# Mutating an antibody Fv against a RelE/ParE family toxin

The target was a type II toxin-antitoxin system RelE/ParE family toxin from the Chryseobacterium group.

Target sequence: MFRVIWSHQAESDYLDTLQYWIRHNKSIKYSSKLMAEVEKKEKLIAENPNIGSPSEIDDVKYVLIDKNFSMYYRVNKEVIEILAFWDNRRDPENLNI

Starting Fv, with VH and VL each numbered sequentially: VH: EVQLVESGGGLVQPGGSLRLSCAASGFTLSGMKMSWVRQAPGKGLEWVATINGNNDNTYYLDSVKGRFTISRDSSKNTLYLQMNSLRAEDTAVYYCAPLVSLPQGYWGQGTLVTVSS VL: DIQMTQSPSSLSASVGDRVTITCKASQNVYVFLAWYQQKPGKAPKTLIYLVSRLATGVPSRFSGSGSGTDFTLTISSLQPEDFATYFCLQFDTPPYTFGQGTKVEIK

All structures and binding effects here were computed rather than measured, so they may be mistaken.

## Mutant 1

VH F27I and S101N, with VL R53Y and D92S, were predicted to bind far worse than the starting design, which remained the reference. In that design, VL Arg53 (CDR-L2) formed a salt bridge with target Glu42, and VL Asp92 (CDR-L3) formed one with target Arg23. Both VH positions had only grazed the target. The mutant could not be placed reliably, so losing the two charge pairs is only a plausible cause.

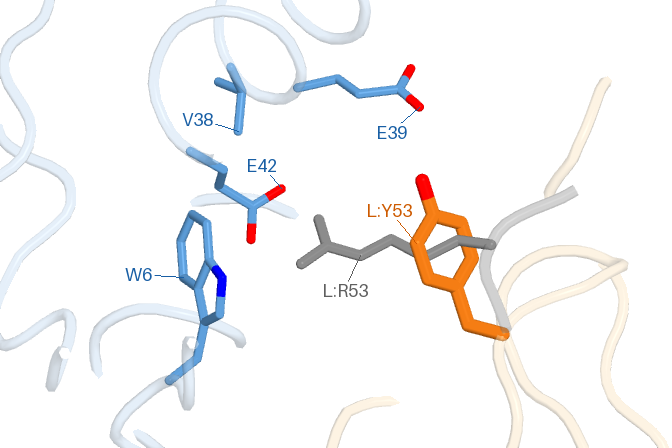
VL R53Y near target Trp6, Glu39 and Glu42, with the old side chain gray, the new one orange and target residues blue. Each close-up shows one of several predicted models, with close polar atoms joined by dashes; the description keeps to bonds found in a majority of the models.

## Mutant 2

Pairing VH L102R with VL V31F gave worse predicted binding. VH Leu102 (CDR-H3) had rested against target Trp6, Glu11 and Tyr14. Arginine reached target Glu42 for a salt bridge but gave up Tyr14. VL Phe31 (CDR-L1) extended valine's contact with target Met35 to Leu18, Ile22 and Ser31, while the VL Asp92 salt bridge disappeared. The added contacts apparently did not repay those lost.

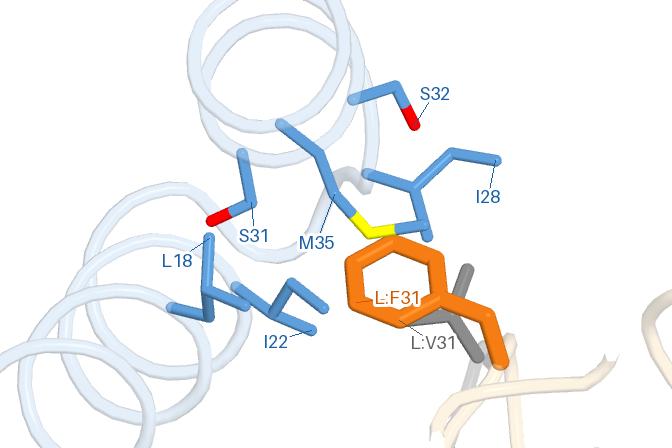
VL V31F among target Leu18, Ile22, Ser31 and Met35.

## Mutant 3

VH L102R, this time with VL Y30F, was predicted to bind worse. VL Phe30 kept tyrosine's contacts with target Ile22 and Ile28. VH Arg102 formed a salt bridge with target Glu11, but lost leucine's backbone hydrogen bond to it and left both Trp6 and Tyr14. This aromatic patch may suit a nonpolar partner better than a charged one.

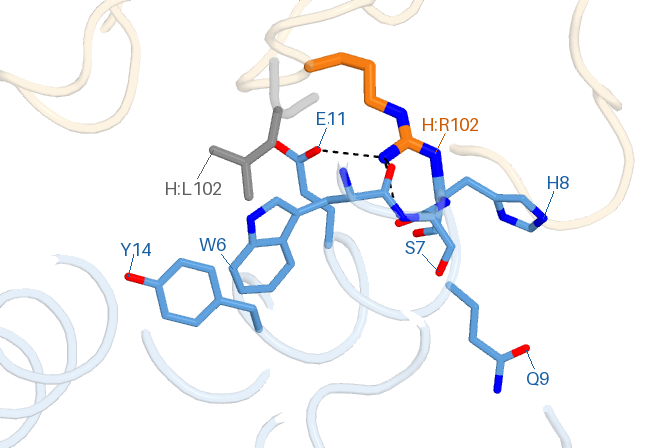
VH L102R beside target Trp6, Glu11 and Tyr14.

## Mutant 4

With VH S101H and P103N, the Fv was predicted to bind better, and this became the reference. Both CDR-H3 positions had made only faint contact. VH His101 now hydrogen-bonded to target Glu11, while VH Asn103 lay against Ile5 and hydrogen-bonded to the backbone of Val4 in the target's strand. Unlike proline, asparagine can donate hydrogen bonds to an exposed backbone, although either mutation could have supplied the gain.

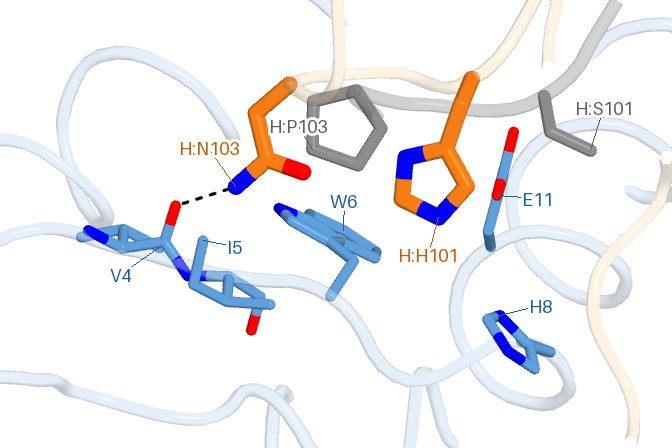
VH P103N and S101H near target Val4, Ile5, Trp6 and Glu11.

## Mutant 5

The combination of VH T28I, S30T and N103L with VL R53L was predicted to bind far worse, and adopted a different pose. In CDR-H1, VH Ile28 leaned on target His8, but position 30 lost its backbone hydrogen bond there. VH Leu103 left the strand for target Leu15, and VL Leu53 met target Ile28 instead of Glu42. Removing polar anchors may have let the Fv settle elsewhere.

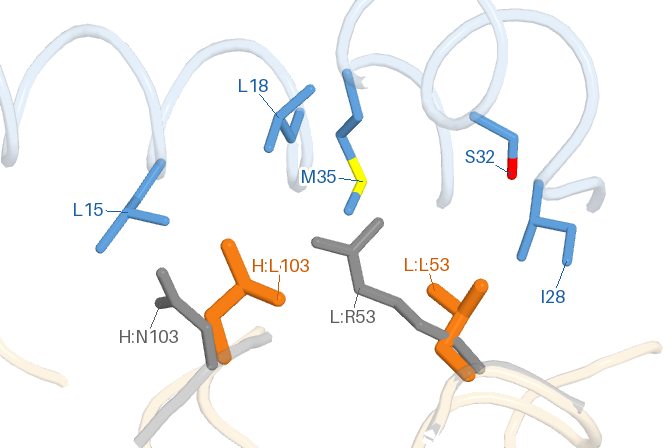
VH N103L and VL R53L near target Leu15, Ile28 and Met35, with the old binder laid onto the new pose.

## Mutant 6

VH M32A alone was predicted to bind better and became the reference. Alanine kept methionine's contact with target His8, and VH Phe27 now pressed against that histidine too. The smaller side chain probably let CDR-H1 fit more snugly. The gain came even though VH Asn103 lost its hydrogen bond to target Val4.

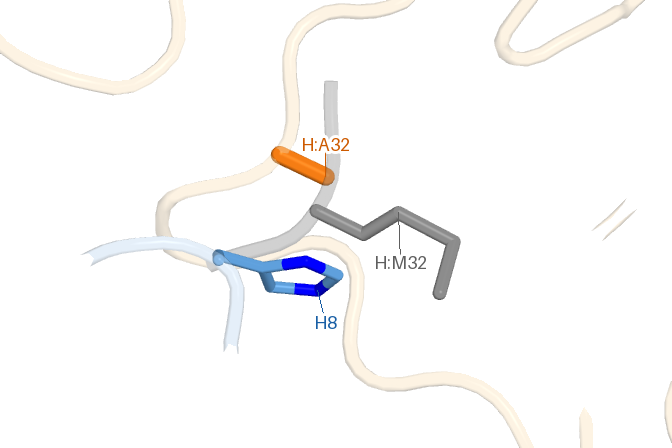
VH M32A beside target His8.

## Mutant 7

Predicted binding was far worse with VH A32E and VL R53N. VH Glu32 only brushed target His8, and neutral VL Asn53 lost the salt bridge to target Glu42. Hydrogen bonds from the VH Thr28 backbone to target His8 and from VH Asn54 to target Ser12 also vanished. Both sides of the interface seem to have loosened.

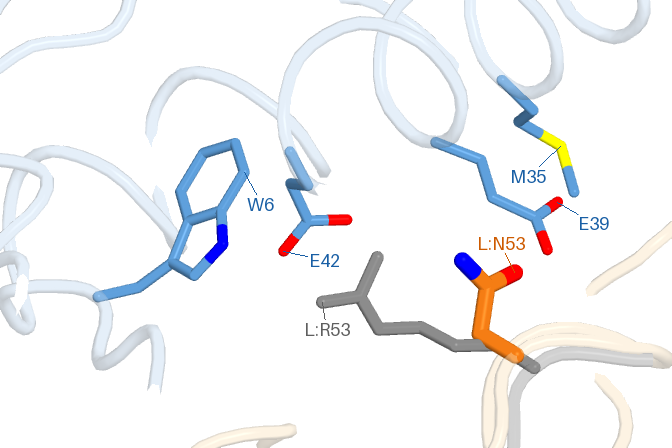
VL R53N near target Met35, Glu39 and Glu42.

## Mutant 8

VH H101S, L102M and Q104E, together with VL P94K, were predicted to bind better, and all were carried into the new reference. The restored VH Ser101 hydrogen-bonded to target Glu11, though without histidine's additional bond to His8. VH Met102 kept leucine's contacts with target Trp6, Glu11 and Tyr14, as suits a flexible nonpolar side chain. VH Glu104 came just within reach of target Arg3, and VL Lys94 made no lasting contact. Target Leu15 switched partners from VL Leu50 to VL Phe32. These small changes do not single out a cause.

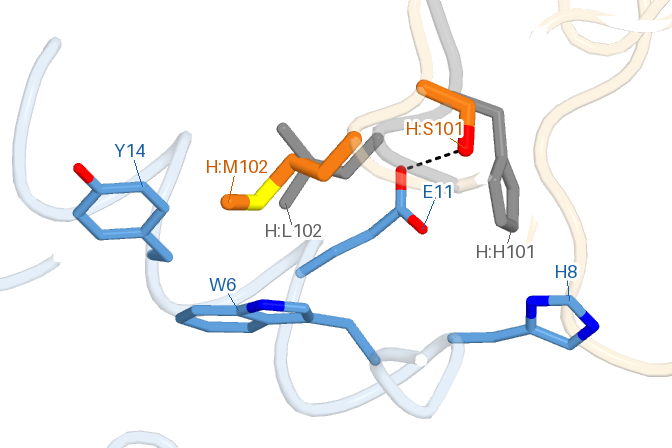
VH L102M and H101S near target Trp6, His8, Glu11 and Tyr14.

## Mutant 9

Combining VH N103Y with VL Y30F, Y49V and R53Y made predicted binding far worse. VH Asn103 had contacted target Ile5 and hydrogen-bonded to the Trp6 backbone and Glu11. Tyrosine bonded to Trp6 and Glu42 but abandoned Ile5 and Glu11. VL Phe30 kept its contacts, and framework VL Val49 lost a faint one with target Leu15. VL Tyr53 could not replace the salt bridge to Glu42, which probably contributed.

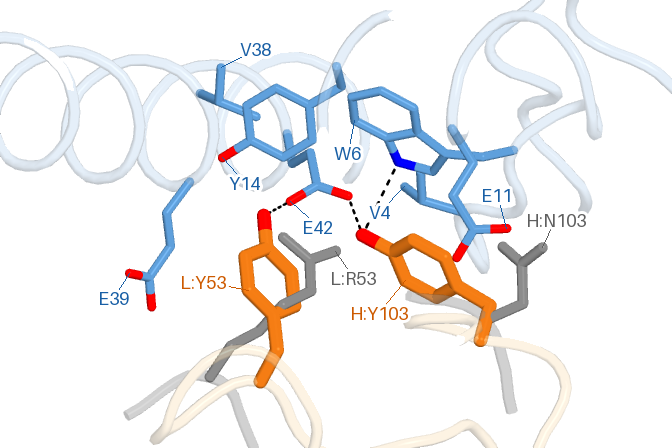
VH N103Y and VL R53Y near target Trp6, Glu11 and Glu42.

## Mutant 10

VH N52D and G105S left predicted binding about the same, so the reference was kept. Neither position, in CDR-H2 and CDR-H3 respectively, engaged the target consistently before or after, which fits the lack of effect.

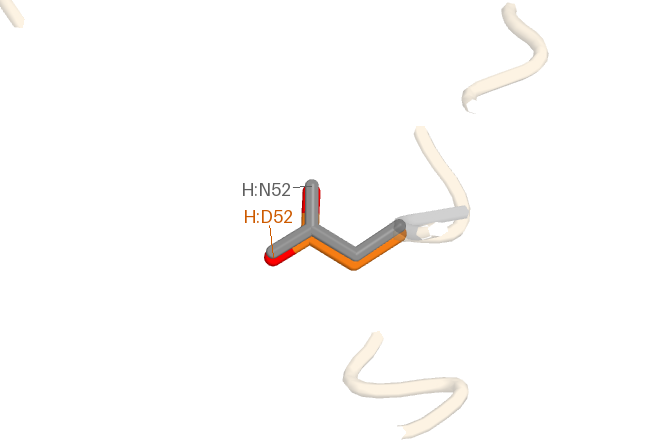
VH N52D, with no target residue close enough to be drawn.

## Mutant 11

On its own, VL F32L was predicted to bind worse. This CDR-L1 phenylalanine had spanned Leu15, Leu18, Gln19 and Ile22 along a target helix, whereas leucine reached only the last two. The pose shifted, giving VH Lys33 a salt bridge with target Asp16 but breaking the VH Thr28 and Asn54 hydrogen bonds. The broad ring seems both to cover nonpolar surface and to seat the Fv.

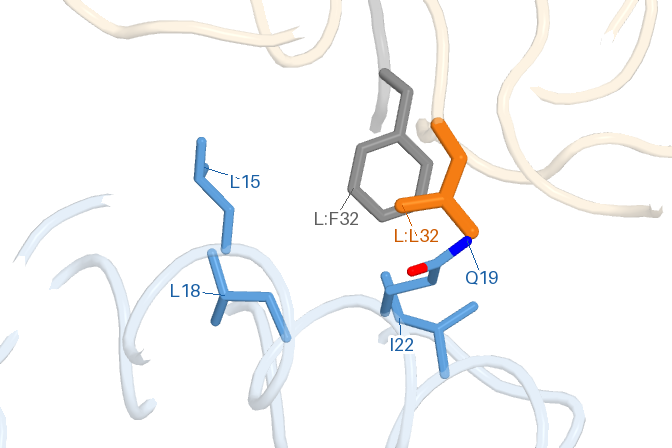
VL F32L against target Leu15, Leu18, Gln19 and Ile22.

## Mutant 12

A mutant carrying VH F27L, A32V and V100I with VL L50Y was predicted to bind far worse. VH Leu27 lost target His8, VH Val32 scarcely reached it, and the VH Thr28 and Asn54 hydrogen bonds broke. VH Ile100 stayed marginal. VL Tyr50 kept target Leu18 and Met35 and added Leu15, but VL Phe32 lost that leucine. The looser fit around His8 is a likely contributor.

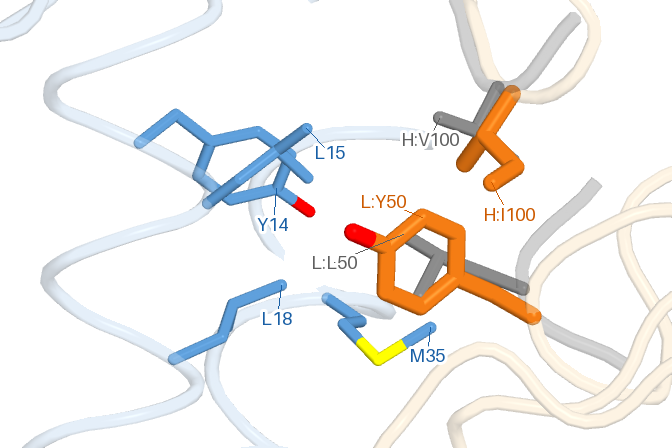
VL L50Y and VH V100I near target Leu15, Leu18 and Met35.

## Mutant 13

VH G31P and V100I, plus VL F91L and D92N, were predicted to bind far worse. VH Pro31 and Ile100 gained contact with target His8 and Leu15 respectively, while VL Leu91 lost its light touch on Leu15. VL Asn92 resembles aspartate but lacks its charge, and it lost both the salt bridge and the backbone hydrogen bond to target Arg23. The VH Thr28 and Ser101 hydrogen bonds also went, so polar losses may have outweighed the new packing.

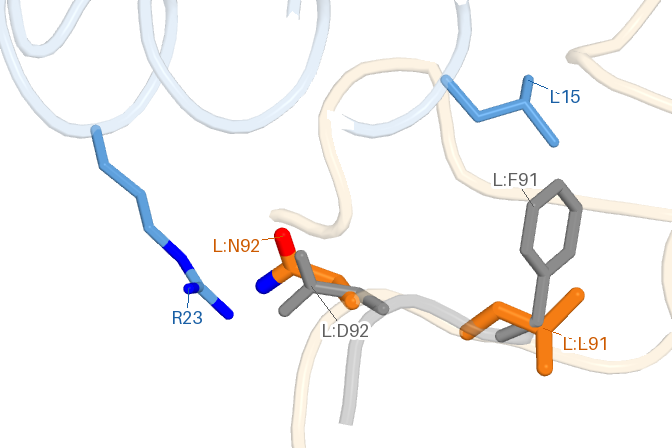
VL D92N and F91L near target Leu15 and Arg23.

## Mutant 14

When VH F27A accompanied VL F32L, the Fv was predicted to bind worse. VH Ala27 still contacted target His8. VL Leu32 again let go of target Leu15 and Leu18, and the pose shifted with the same hydrogen bonds lost as in mutant 11. The resemblance suggests that the missing VL ring was the main cause.

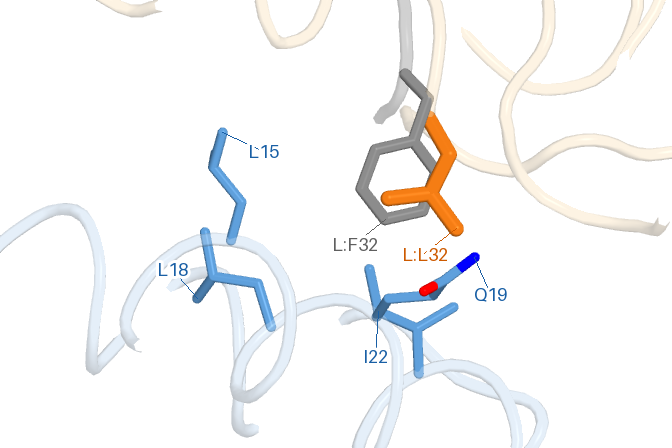
VL F32L beside target Leu15, Leu18, Gln19 and Ile22.

## Mutant 15

The CDR-L3 pair VL F91Q and D92P gave worse predicted binding. VL Gln91 lost a faint contact with target Leu15. Proline has neither a negative charge nor a backbone NH, and VL Pro92 gave up both interactions with target Arg23, merely skimming Gln19. This again suggested that Arg23 favors an acidic partner.

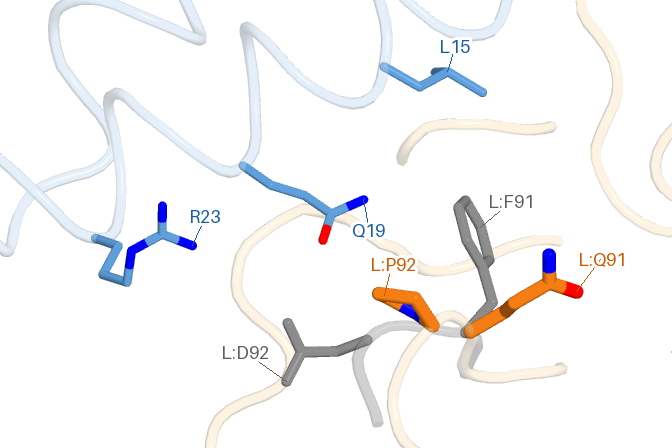
VL D92P and F91Q near target Leu15, Gln19 and Arg23.

## Mutant 16

Four VH mutations, S30N, A32L, N54S and M102R, were together predicted to bind far worse. VH Asn30 stayed peripheral. VH Leu32 contacted target His8 while VH Phe27 lost it, reversing the gain seen with alanine. The shorter VH Ser54 dropped the hydrogen bond to target Ser12. As in mutant 2, VH Arg102 traded target Tyr14 for a salt bridge with Glu42. Any of these losses could have mattered.

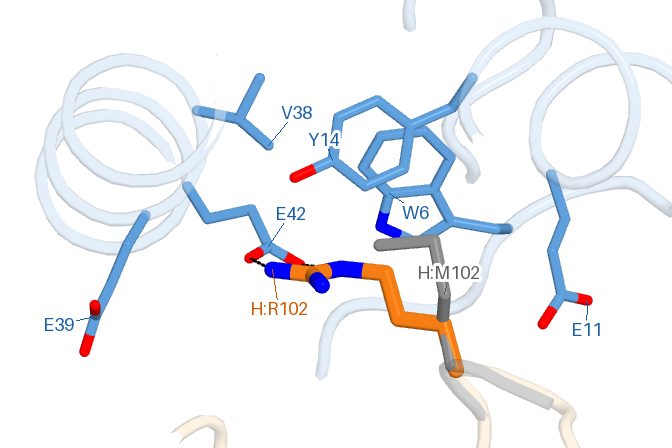
VH M102R near target Trp6, Glu11, Tyr14 and Glu42.

## Mutant 17

With VL V31A and R53I, predicted binding was far worse. VL Val31 had lain against target Ile28 and Met35, and alanine kept only glancing contacts. VL Ile53 met Met35 but could not pair with target Glu42. VL Tyr30 also slipped from target Ile28 to Lys26. Thinner packing and the missing salt bridge probably both cost something.

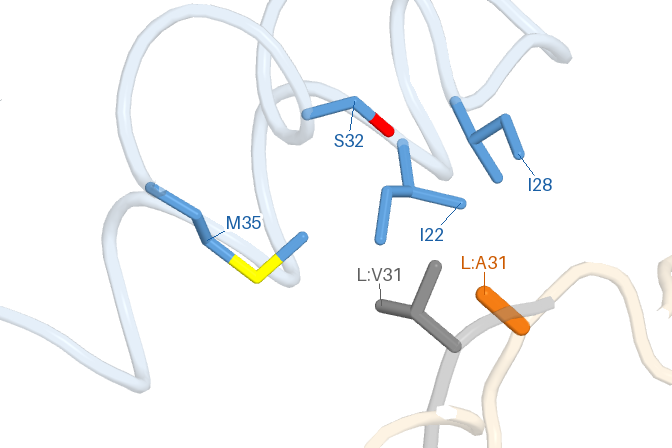
VL V31A near target Ile22, Ile28 and Met35.

## Mutant 18

VH N54E and V100Y, combined with VL L50F and R53Y, were predicted to bind far worse. VH Glu54 lost the hydrogen bond to target Ser12, and VL Tyr53 offered target Glu42 a hydrogen bond in place of a salt bridge. VH Tyr100 and VL Phe50 both gained target Leu15, while VL Phe32 lost Leu15 and Leu18. The new rings may simply have displaced one that already fitted.

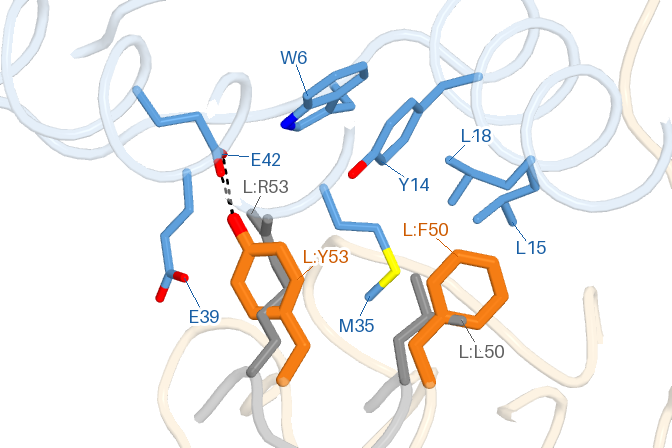
VL L50F and R53Y near target Leu15, Leu18, Met35 and Glu42.

## The final design

Mutant 8 was the best overall, carrying VH M32A, L102M, P103N and Q104E and VL P94K. It was predicted to bind far better than the starting design, with a confidently modelled interface.

Final sequence: VH: EVQLVESGGGLVQPGGSLRLSCAASGFTLSGAKMSWVRQAPGKGLEWVATINGNNDNTYYLDSVKGRFTISRDSSKNTLYLQMNSLRAEDTAVYYCAPLVSMNEGYWGQGTLVTVSS VL: DIQMTQSPSSLSASVGDRVTITCKASQNVYVFLAWYQQKPGKAPKTLIYLVSRLATGVPSRFSGSGSGTDFTLTISSLQPEDFATYFCLQFDTKPYTFGQGTKVEIK

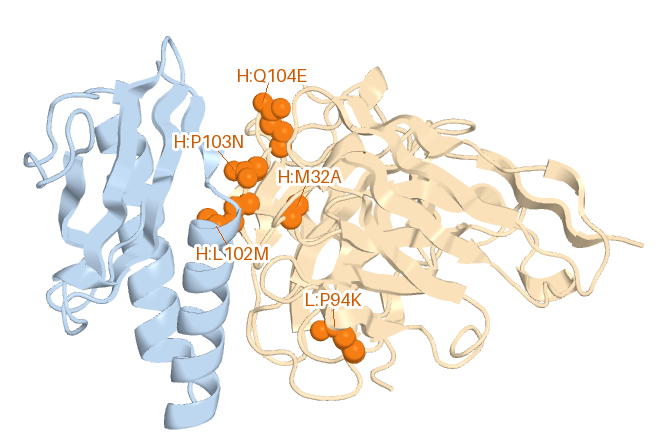
The final complex, with the target pale blue, the binder pale orange and side chains that differ from the start as orange spheres.

## What this target wants

On the VH side, the predictions favor a small residue at 32 beside target His8, with VH Phe27 and the Thr28 backbone completing that contact. They favor nonpolar methionine or leucine at VH 102 against target Trp6 and Tyr14. Around it, hydrogen-bonding side chains suit the target's polar groups: VH Ser101 for Glu11, VH Asn103 for the strand backbone and Glu11, and VH Asn54 for Ser12.

On the VL side, they favor the ring of Phe32, supported by Tyr30, Val31 and Leu50, over the target's nonpolar Leu15, Leu18, Ile22, Ile28 and Met35. Two charge pairs flank this patch: VL Arg53 with target Glu42, and VL Asp92 with target Arg23. Every mutant that replaced either binder residue was predicted to bind worse or far worse, although each carried other mutations too.

The predictions therefore argue against removing those charges, shrinking VL Phe32, enlarging VH Ala32, placing arginine at VH 102 or crowding target Leu15 with more rings. Only VH M32A and VL F32L were tested alone, so the other preferences are less certain.